Fitting a nanobody to a mixed hydrophobic and charged surface

This site asks a binder to cover greasy side chains without stranding the charged ones beside them. It lies on an unannotated protein from Acidimicrobiales, where a helix mixing leucines with arginine and glutamate meets largely hydrophobic strands. Every structure and binding effect described here is inferred by computation, not observed.

The target sequence is: MNTEADVVWVDGHSDYGHAFEVFWEKYGREVGPKTTVLILGDARNNYHASQSWVIKEMSKKARHVYWLNPEPKAYWDTGDSIVSDYGAHTDGVFECRNLRQLEKFVDILE

The starting nanobody is: QVQLQESGGGLVQAGGSLRLSCAASGSISNHNPAGWYRQAPGKQREFVAISRKSITLYAGSVKGRFTISRDNAKNTVYLQMNSLEPEDTAVYYCNVLKDGTEYWGQGTQVTVSA

Predicted starting complex, target first:
């Protein structure tokens, strides 16, 4: 996964807090100033505990922390979506649901 | 110029699986974003899955059931569809973005019966 100045991907599914804790236990010590962390998902946490402190720790150690959200922006922070809670600890949250959006984001990484 | 040809569609019962293939006539690589979209009768084409390198993103309605993958040696993009539901019935289109141009296939019909 992370070997150098690499991009590390995290996907939370429906329990992002758990996914973040598992990620941090397994890979947290690999995150460093050359690491870019990409978090993928709609931030629909099914009303579980957010565990947003993990993103805060990522942000302290990583070069960048970005979030890609495949939902239309209008749906962010609706229902169990907590995009703003998680996003507050990132360098940016980007809508990514078509090829042009994905290409545009990848161009930012380069 | 890239031409895309989808295959693998068909009729399947709910709960079943299908694997769609999208063969490209020209060279495509990990750097070219690729995706799958679908269109049910009377509806707009909707996002299903997109991929570039290790980045994959899915519509919420298919997450956990569908997997996009690619074999660049064969210039082919795949969509593995598991736990199919009647609501997945649609024409499925693949597309690829190369050198600023989006290329689309002709589509393959997927029909999921109750």
């Amino acid at each position: 996964m992370n070997t150098e100045a690499d991009v590390v991907w995290v996907d939370g599914h429906s329990d992002y807090g758990h996914a973040f804790e598992v990620f941090w236990e397994k890979y947290g010590r690999e995150v460093g100033p050359k690491t870019t962390v990409l978090i993928l998902g709609d931030a629909r946490n099914n009303y579980h505990a957010s565990q947003s402190w993990v993103i805060k720790e990522m942000s302290k150690k990583a070069r960048h922390v970005y979030w890609l959200n495949p939902e239309p922006k209008a749906y962010w922070d609706t229902g169990d979506s907590i995009v703003s809670d998680y996003g507050a600890h990132t360098d940016g949250v980007f809508e990514c649901r078509n090829l042009r959006q994905l290409e545009k984001f990848v161009d930012i990484l380069e | 110029q890239v031409q895309l040809q989808e295959s693998g569609g068909g009729l399947v019962q709910a709960g079943g699986s299908l694997r769609l293939s999208c063969a490209a006539s020209g060279s495509i690589s990990n750097h070219n974003p690729a995706g799958w979209y679908r269109q049910a009768p009377g509806k707009q084409r909707e996002f299903v899955a997109i991929s570039r390198k290790s980045i994959t993103l899915y519509a919420g309605s298919v997450k956990g059931r569908f997997t996009i993958s690619r074999d660049n040696a064969k210039n082919t993009v795949y969509l593995q569809m598991n736990s199919l539901e009647p609501e997945d019935t649609a024409v499925y289109y693949c597309n690829v973005l190369k050198d600023g141009t989006e290329y689309w296939g002709q589509g393959t019909q997927v029909t999921v019966s109750a």

Numbering runs sequentially along each chain, not by an antibody scheme. Each round alters the parent sequence, meaning the best design so far, and all substitutions are in the binder.

Round one puts aspartate in place of Glu102, a CDR3 residue that grazes the target's Leu99 and Arg100. Predicted affinity is much lower, and the parent stays. No reliable binding geometry emerges. A shorter acid may reach the arginine less easily, though such slight contact hardly explains the loss.

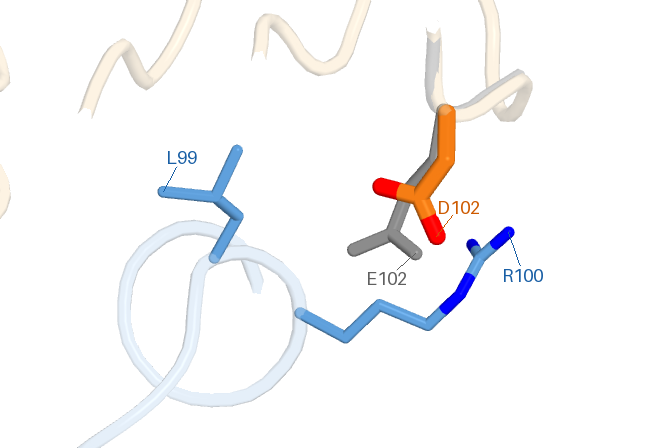
Aspartate in place of Glu102, overlaid on the earlier pose, with the old side chain gray, the new one orange and target Leu99 and Arg100 blue. Here and below, any dashes link polar atoms that lie close in one sampled model; the text follows the consensus of the predictions, so the two can differ.

Round two tries valine in place of Ala34, in CDR1, which only brushes target Leu99. The modelled interaction gets much stronger, and this becomes the parent. Valine also only brushes that leucine, but binder Glu102 gains a salt bridge to target Arg100, and binder Lys63 a hydrogen bond to the target's Gly12 backbone. The benefit is probably indirect and may depend on neighboring residues.

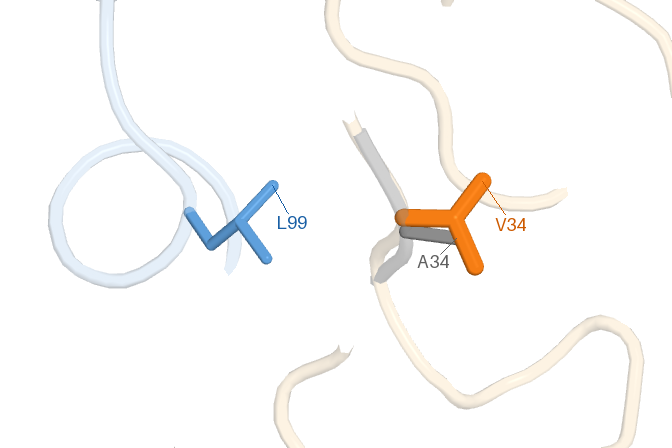
Valine in place of Ala34, beside target Leu99.

Round three combines alanine in place of Pro33, histidine in place of Arg52 and arginine in place of Lys53. The proline rests on target Leu99. In CDR2, Arg52 lies against target Leu102 and Val106 and pairs with Glu110, while Lys53 skims target Glu4 and Glu110. The set is predicted to be helpful, and all three substitutions are carried forward. Ala33 keeps the leucine contact, His52 meets target Leu102, Glu103 and Val106, and Arg53 takes over the salt bridge while touching Val106. Sharing out packing and charge pairing may suit the helix, but no single substitution can be credited.

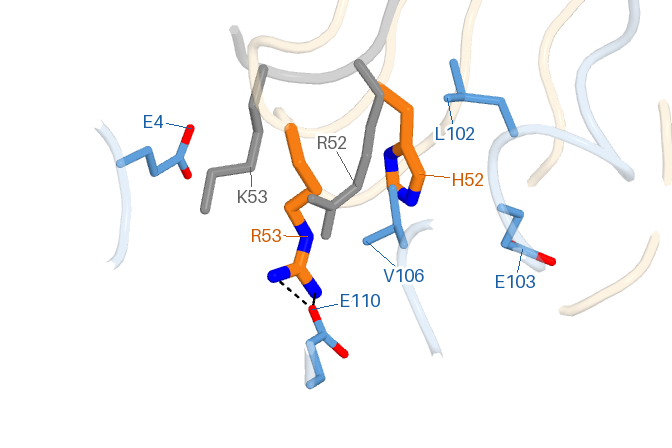
Histidine in place of Arg52 and arginine in place of Lys53, with target Glu4, Leu102, Glu103, Val106 and Glu110.

Round four brings asparagine in place of His52, glycine in place of Tyr58 and arginine in place of Gly100. The histidine sits on the target helix, the tyrosine grazes target Pro70, and the glycine's backbone hydrogen-bonds to target Arg100. Together they are predicted to destabilize the complex greatly and are dropped. Asn52 hydrogen-bonds to target Glu103 but loses Val106, while the other two positions keep their contacts. Lost packing or neighboring positive charges could be responsible.

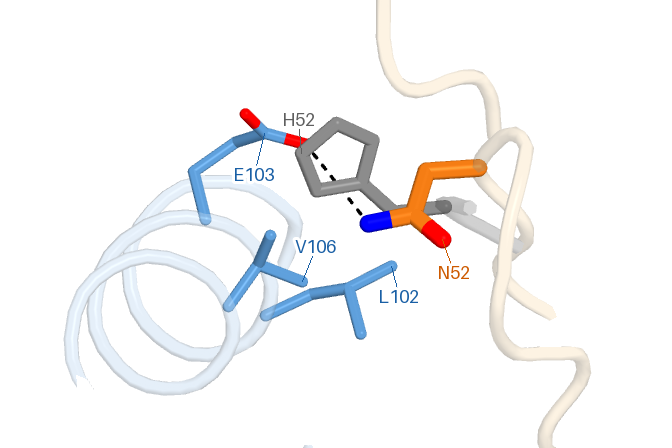
Asparagine in place of His52, with target Leu102, Glu103 and Val106.

Round five tests phenylalanine in place of Ile50, a CDR2 residue nestled against target Arg97, Asn98, Leu99 and Leu102. The modelled interaction gets far weaker, so isoleucine stays. The binder shifts, the ring meets target Leu99, Leu102 and Val106, and framework residues Tyr37 and Phe47 lose their hold on target Arg97. The ring seems too bulky for the original fit.

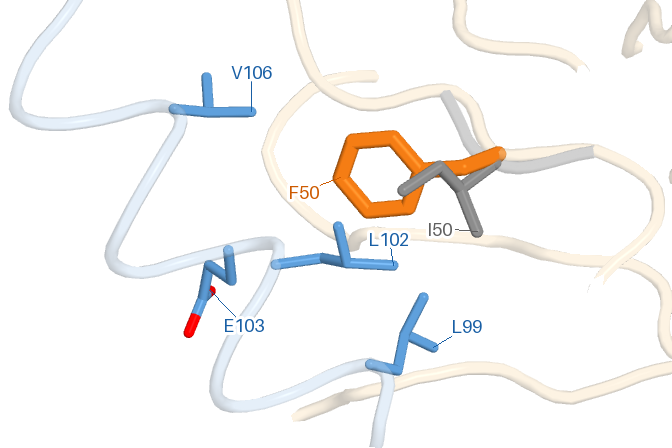
Phenylalanine in place of Ile50, the old binder overlaid on the new pose, with target Leu99, Leu102, Glu103 and Val106.

Round six puts tryptophan in place of Gly100, whose backbone bonds to target Arg100. This is predicted to be very harmful and is not kept. That bond survives, but binder Leu57 loses target Pro70, and Lys63 loses its bond to target Gly12. The loop may need glycine's small size or backbone freedom.

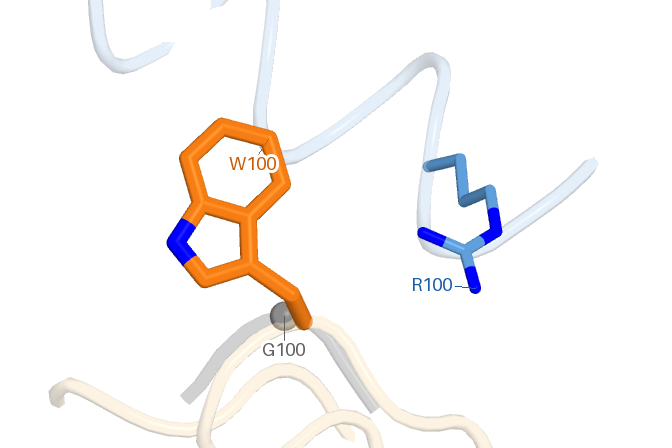
Tryptophan in place of Gly100, beside target Arg100.

Round seven introduces phenylalanine in place of Asn95, which packs against target Leu99 from CDR3. Predicted affinity is far lower, leaving the parent unchanged. The ring still meets the leucine, but the binder docks differently, suggesting too little room for an aromatic group.

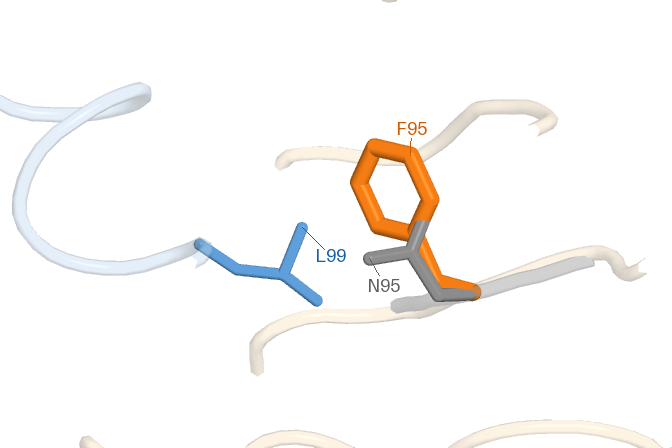
Phenylalanine in place of Asn95, the old binder overlaid on the new pose, with target Leu99.

Round eight uses phenylalanine in place of Tyr58, a CDR2 residue in faint contact with target Pro70. The substitution is predicted to be harmless but offers no clear gain, so tyrosine stays. The contact remains faint, and the hydroxyl appears dispensable.

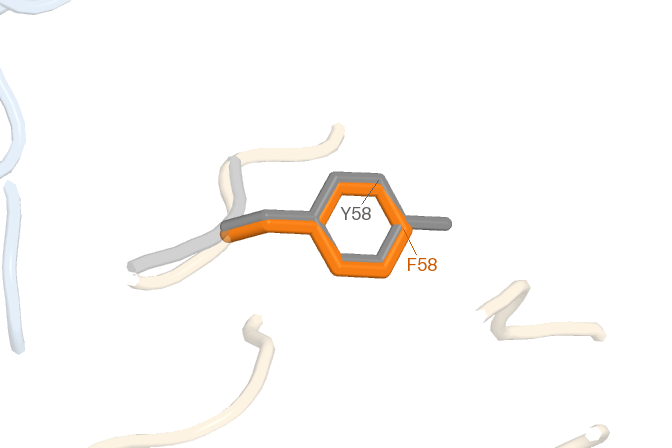
Phenylalanine in place of Tyr58, with no target residue near enough to draw.

Round nine has alanine in place of Val34, glycine in place of His52 and aspartate in place of Glu102. These residues respectively brush target Leu99, cover the helix around Val106 and pair with target Arg100. The modelled interaction gets much weaker, and the set is discarded. No dependable pose is found. Glycine cannot supply histidine's packing, and the aspartate is already predicted to be harmful alone in round one, so either could contribute.

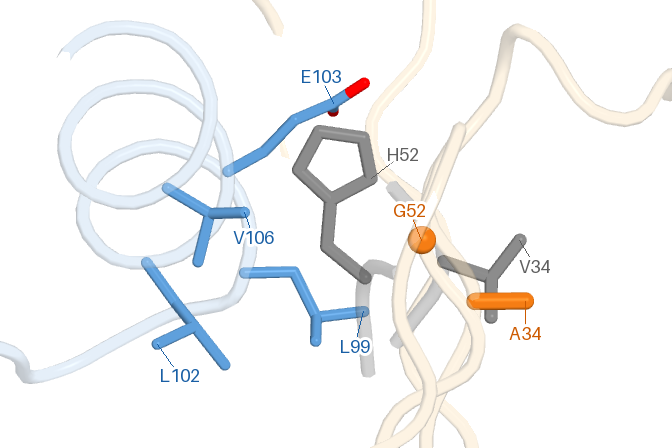
Glycine in place of His52 and alanine in place of Val34, with target Leu99, Leu102, Glu103 and Val106.

Round ten places valine in place of Ile50, proline in place of Leu57 and threonine in place of Val96. Ile50 lies on target Arg97 through Leu99 and on Leu102, Leu57 on target Leu68 and Pro70, and Val96 just reaches target Leu99. Predicted affinity is much lower, and none is retained. The binder finds no convincing placement, perhaps because two hydrophobic contacts shrink at once or proline distorts CDR2.

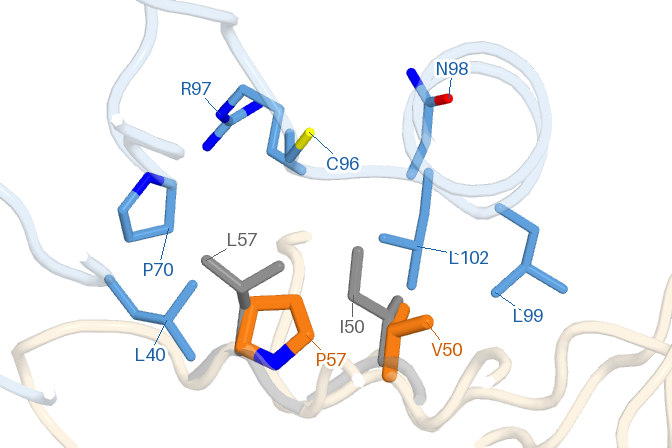
Valine in place of Ile50 and proline in place of Leu57, overlaid on the earlier pose, with target Leu40, Pro70, Cys96 through Leu99, and Leu102.

Round eleven tries proline in place of Thr101, which skims target Arg100 from CDR3. The modelled interaction is about as strong as before, and the parent stands. Proline is equally peripheral, while binder Glu102 adds packing against that arginine. The loop apparently tolerates stiffening here.

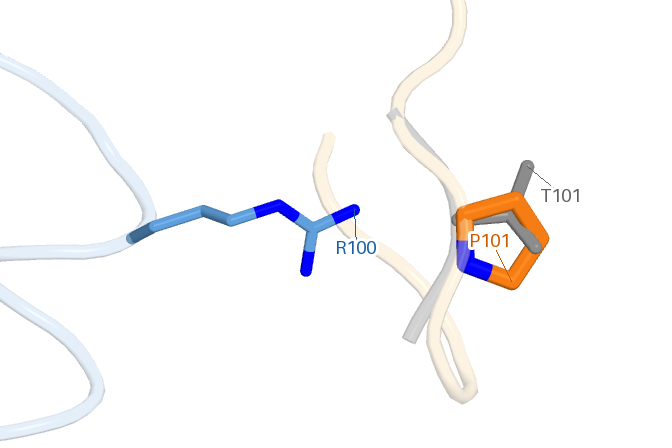
Proline in place of Thr101, beside target Arg100.

Round twelve joins isoleucine in place of Leu57, isoleucine in place of Val96 and asparagine in place of Gly100. The old residues respectively rest on target Leu68 and Pro70, graze Leu99 and bond to Arg100. The combination is predicted to destabilize the complex and is set aside. Ile57 trades target Pro70 for Cys96, Ile96 stays marginal, and Asn100 adds a hydrogen bond to target Arg100. That bond may not repay altered packing or the loss of glycine.

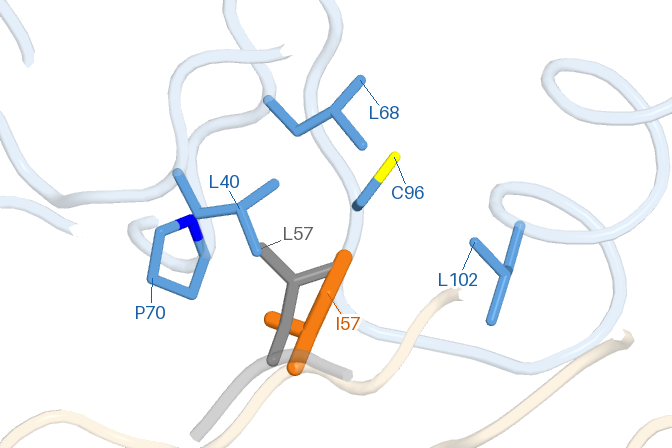
Isoleucine in place of Leu57, with target Leu40, Leu68, Pro70, Cys96 and Leu102.

Round thirteen puts alanine in place of Ile50, isoleucine in place of Val96 and isoleucine in place of Leu97. Ile50 sits against target Leu99, Leu102 and the adjoining loop, Val96 brushes Leu99, and binder Leu97 covers target Leu99, Arg100 and Glu103. The modelled interaction gets far weaker, so the parent remains. Both new isoleucines preserve their positions' contacts, whereas Ala50 hardly reaches the target, and binder Tyr37 switches backbone partners. A gap at position 50 is a plausible, unisolated cause.

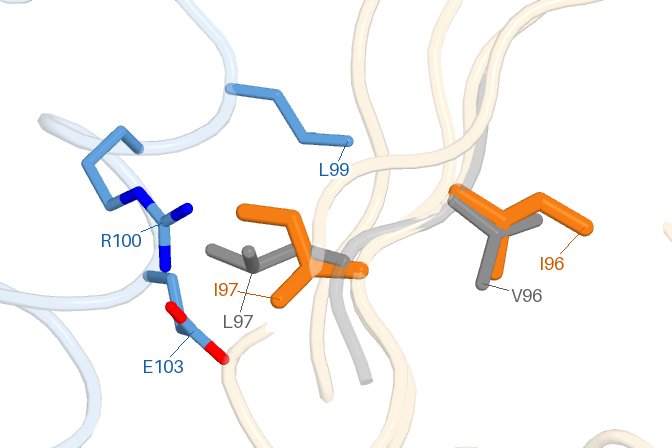
Isoleucine in place of both Leu97 and Val96, with target Leu99, Arg100 and Glu103.

Round fourteen takes proline in place of Ala33, alanine in place of Val34 and asparagine in place of Ser54. The first two touch target Leu99, Val34 only lightly, and the serine rests on target Trp9. Predicted affinity is essentially unchanged, and the parent is kept. Pro33 adds target Glu103, Ala34 still grazes Leu99, and Asn54 has no lasting contact. Valine at 34 is thus not essential in this combination, despite round two.

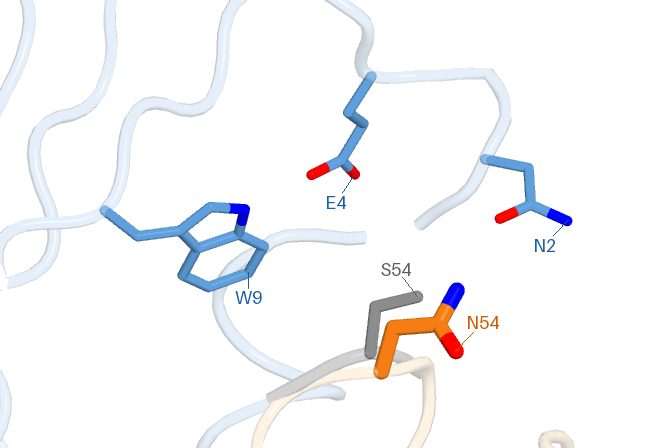
Asparagine in place of Ser54, with target Asn2, Glu4 and Trp9.

Round fifteen tests leucine in place of Ile55, a CDR2 residue tucked among target Trp9, Leu38, Leu102 and Phe105. It is predicted to be harmful and is not adopted. Leucine keeps the other contacts but loses the tryptophan. Since the two residues are isomers, the position of the branch probably matters.

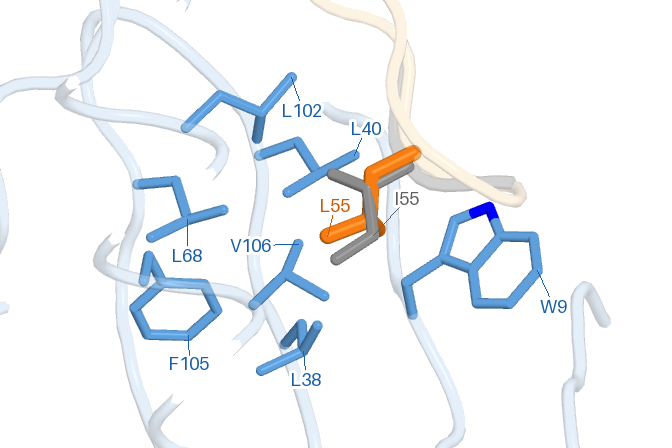
Leucine in place of Ile55, with target Trp9, Leu38, Leu40, Leu68, Leu102, Phe105 and Val106.

Round sixteen introduces glutamate in place of Ile50, which lies against target Arg97, Asn98, Leu99 and Leu102. Predicted affinity is far lower, and isoleucine remains. No trustworthy pose forms, plausibly because burying a charge against leucines is costly, even with an arginine nearby.

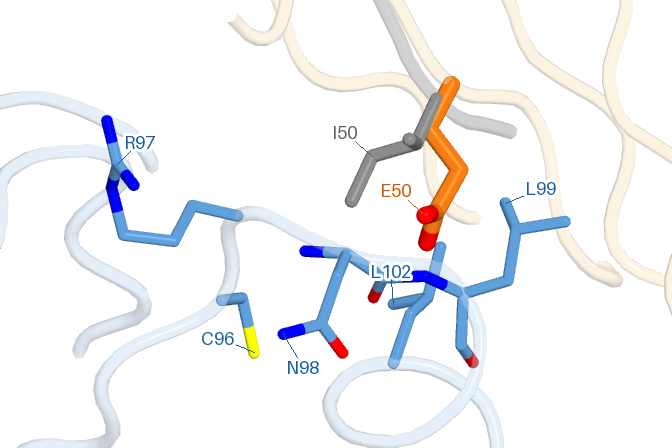
Glutamate in place of Ile50, overlaid on the earlier pose, with target Cys96 through Leu99, and Leu102.

Round seventeen combines phenylalanine in place of Arg53, tyrosine in place of Asn95 and tyrosine in place of Thr101. Arg53 touches target Val106 and pairs with Glu110, Asn95 meets target Leu99, and Thr101 skims target Arg100. The set is predicted to destabilize the complex severely and is dropped. The binder has no well-defined placement. Losing the salt bridge could contribute, as could crowding at 95, echoing round seven.

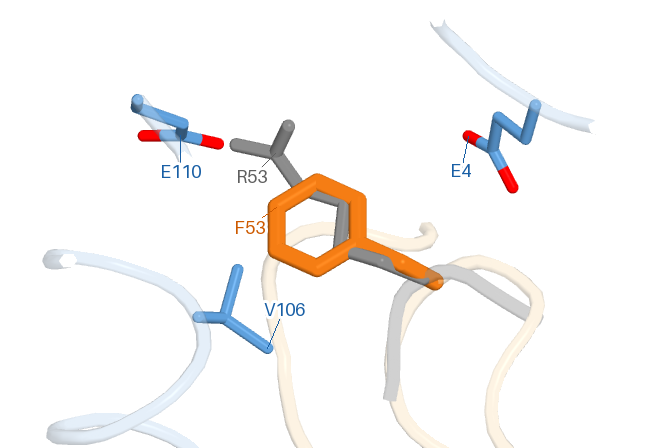
Phenylalanine in place of Arg53, overlaid on the earlier pose, with target Glu4, Val106 and Glu110.

The best design overall comes from round three and differs from the start by Ala33, Val34, His52 and Arg53. Its modelled interface is confident, and its predicted affinity is much higher than the starting nanobody's.

Its sequence is: QVQLQESGGGLVQAGGSLRLSCAASGSISNHNAVGWYRQAPGKQREFVAISHRSITLYAGSVKGRFTISRDNAKNTVYLQMNSLEPEDTAVYYCNVLKDGTEYWGQGTQVTVSA

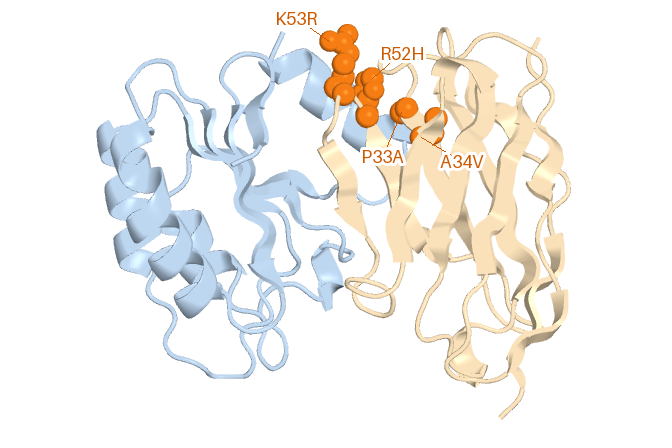
The final complex, with the target pale blue, the binder pale orange and the side chains that differ from the start as orange spheres.

For this target, the predictions favor a closely fitted hydrophobic center supplied by CDR2. Binder Ile50 covers target Leu99 and Leu102, Ile55 reaches Trp9 and Phe105, and Leu57 rests on Leu68 and Pro70, with His52 along the helix. The binder's framework Tyr37 and Phe47 hold target Arg97, while binder Ala33, Asn95 and Leu97 surround target Leu99. Around this center, the favored design pairs long charged side chains with the target: Arg53 with Glu110, Glu102 with Arg100, and Lys63 with Asp11.

The predictions also favor glycine at binder position 100 and, depending on context, valine at 34, while tolerating phenylalanine at 58 and proline at 101. They disfavor aromatic rings at 50, 95 and 100, an acid at 50, leucine at 55 and a shortened acid at 102. Smaller residues at 50 and 52 also look unfavorable, though they appear only alongside other substitutions.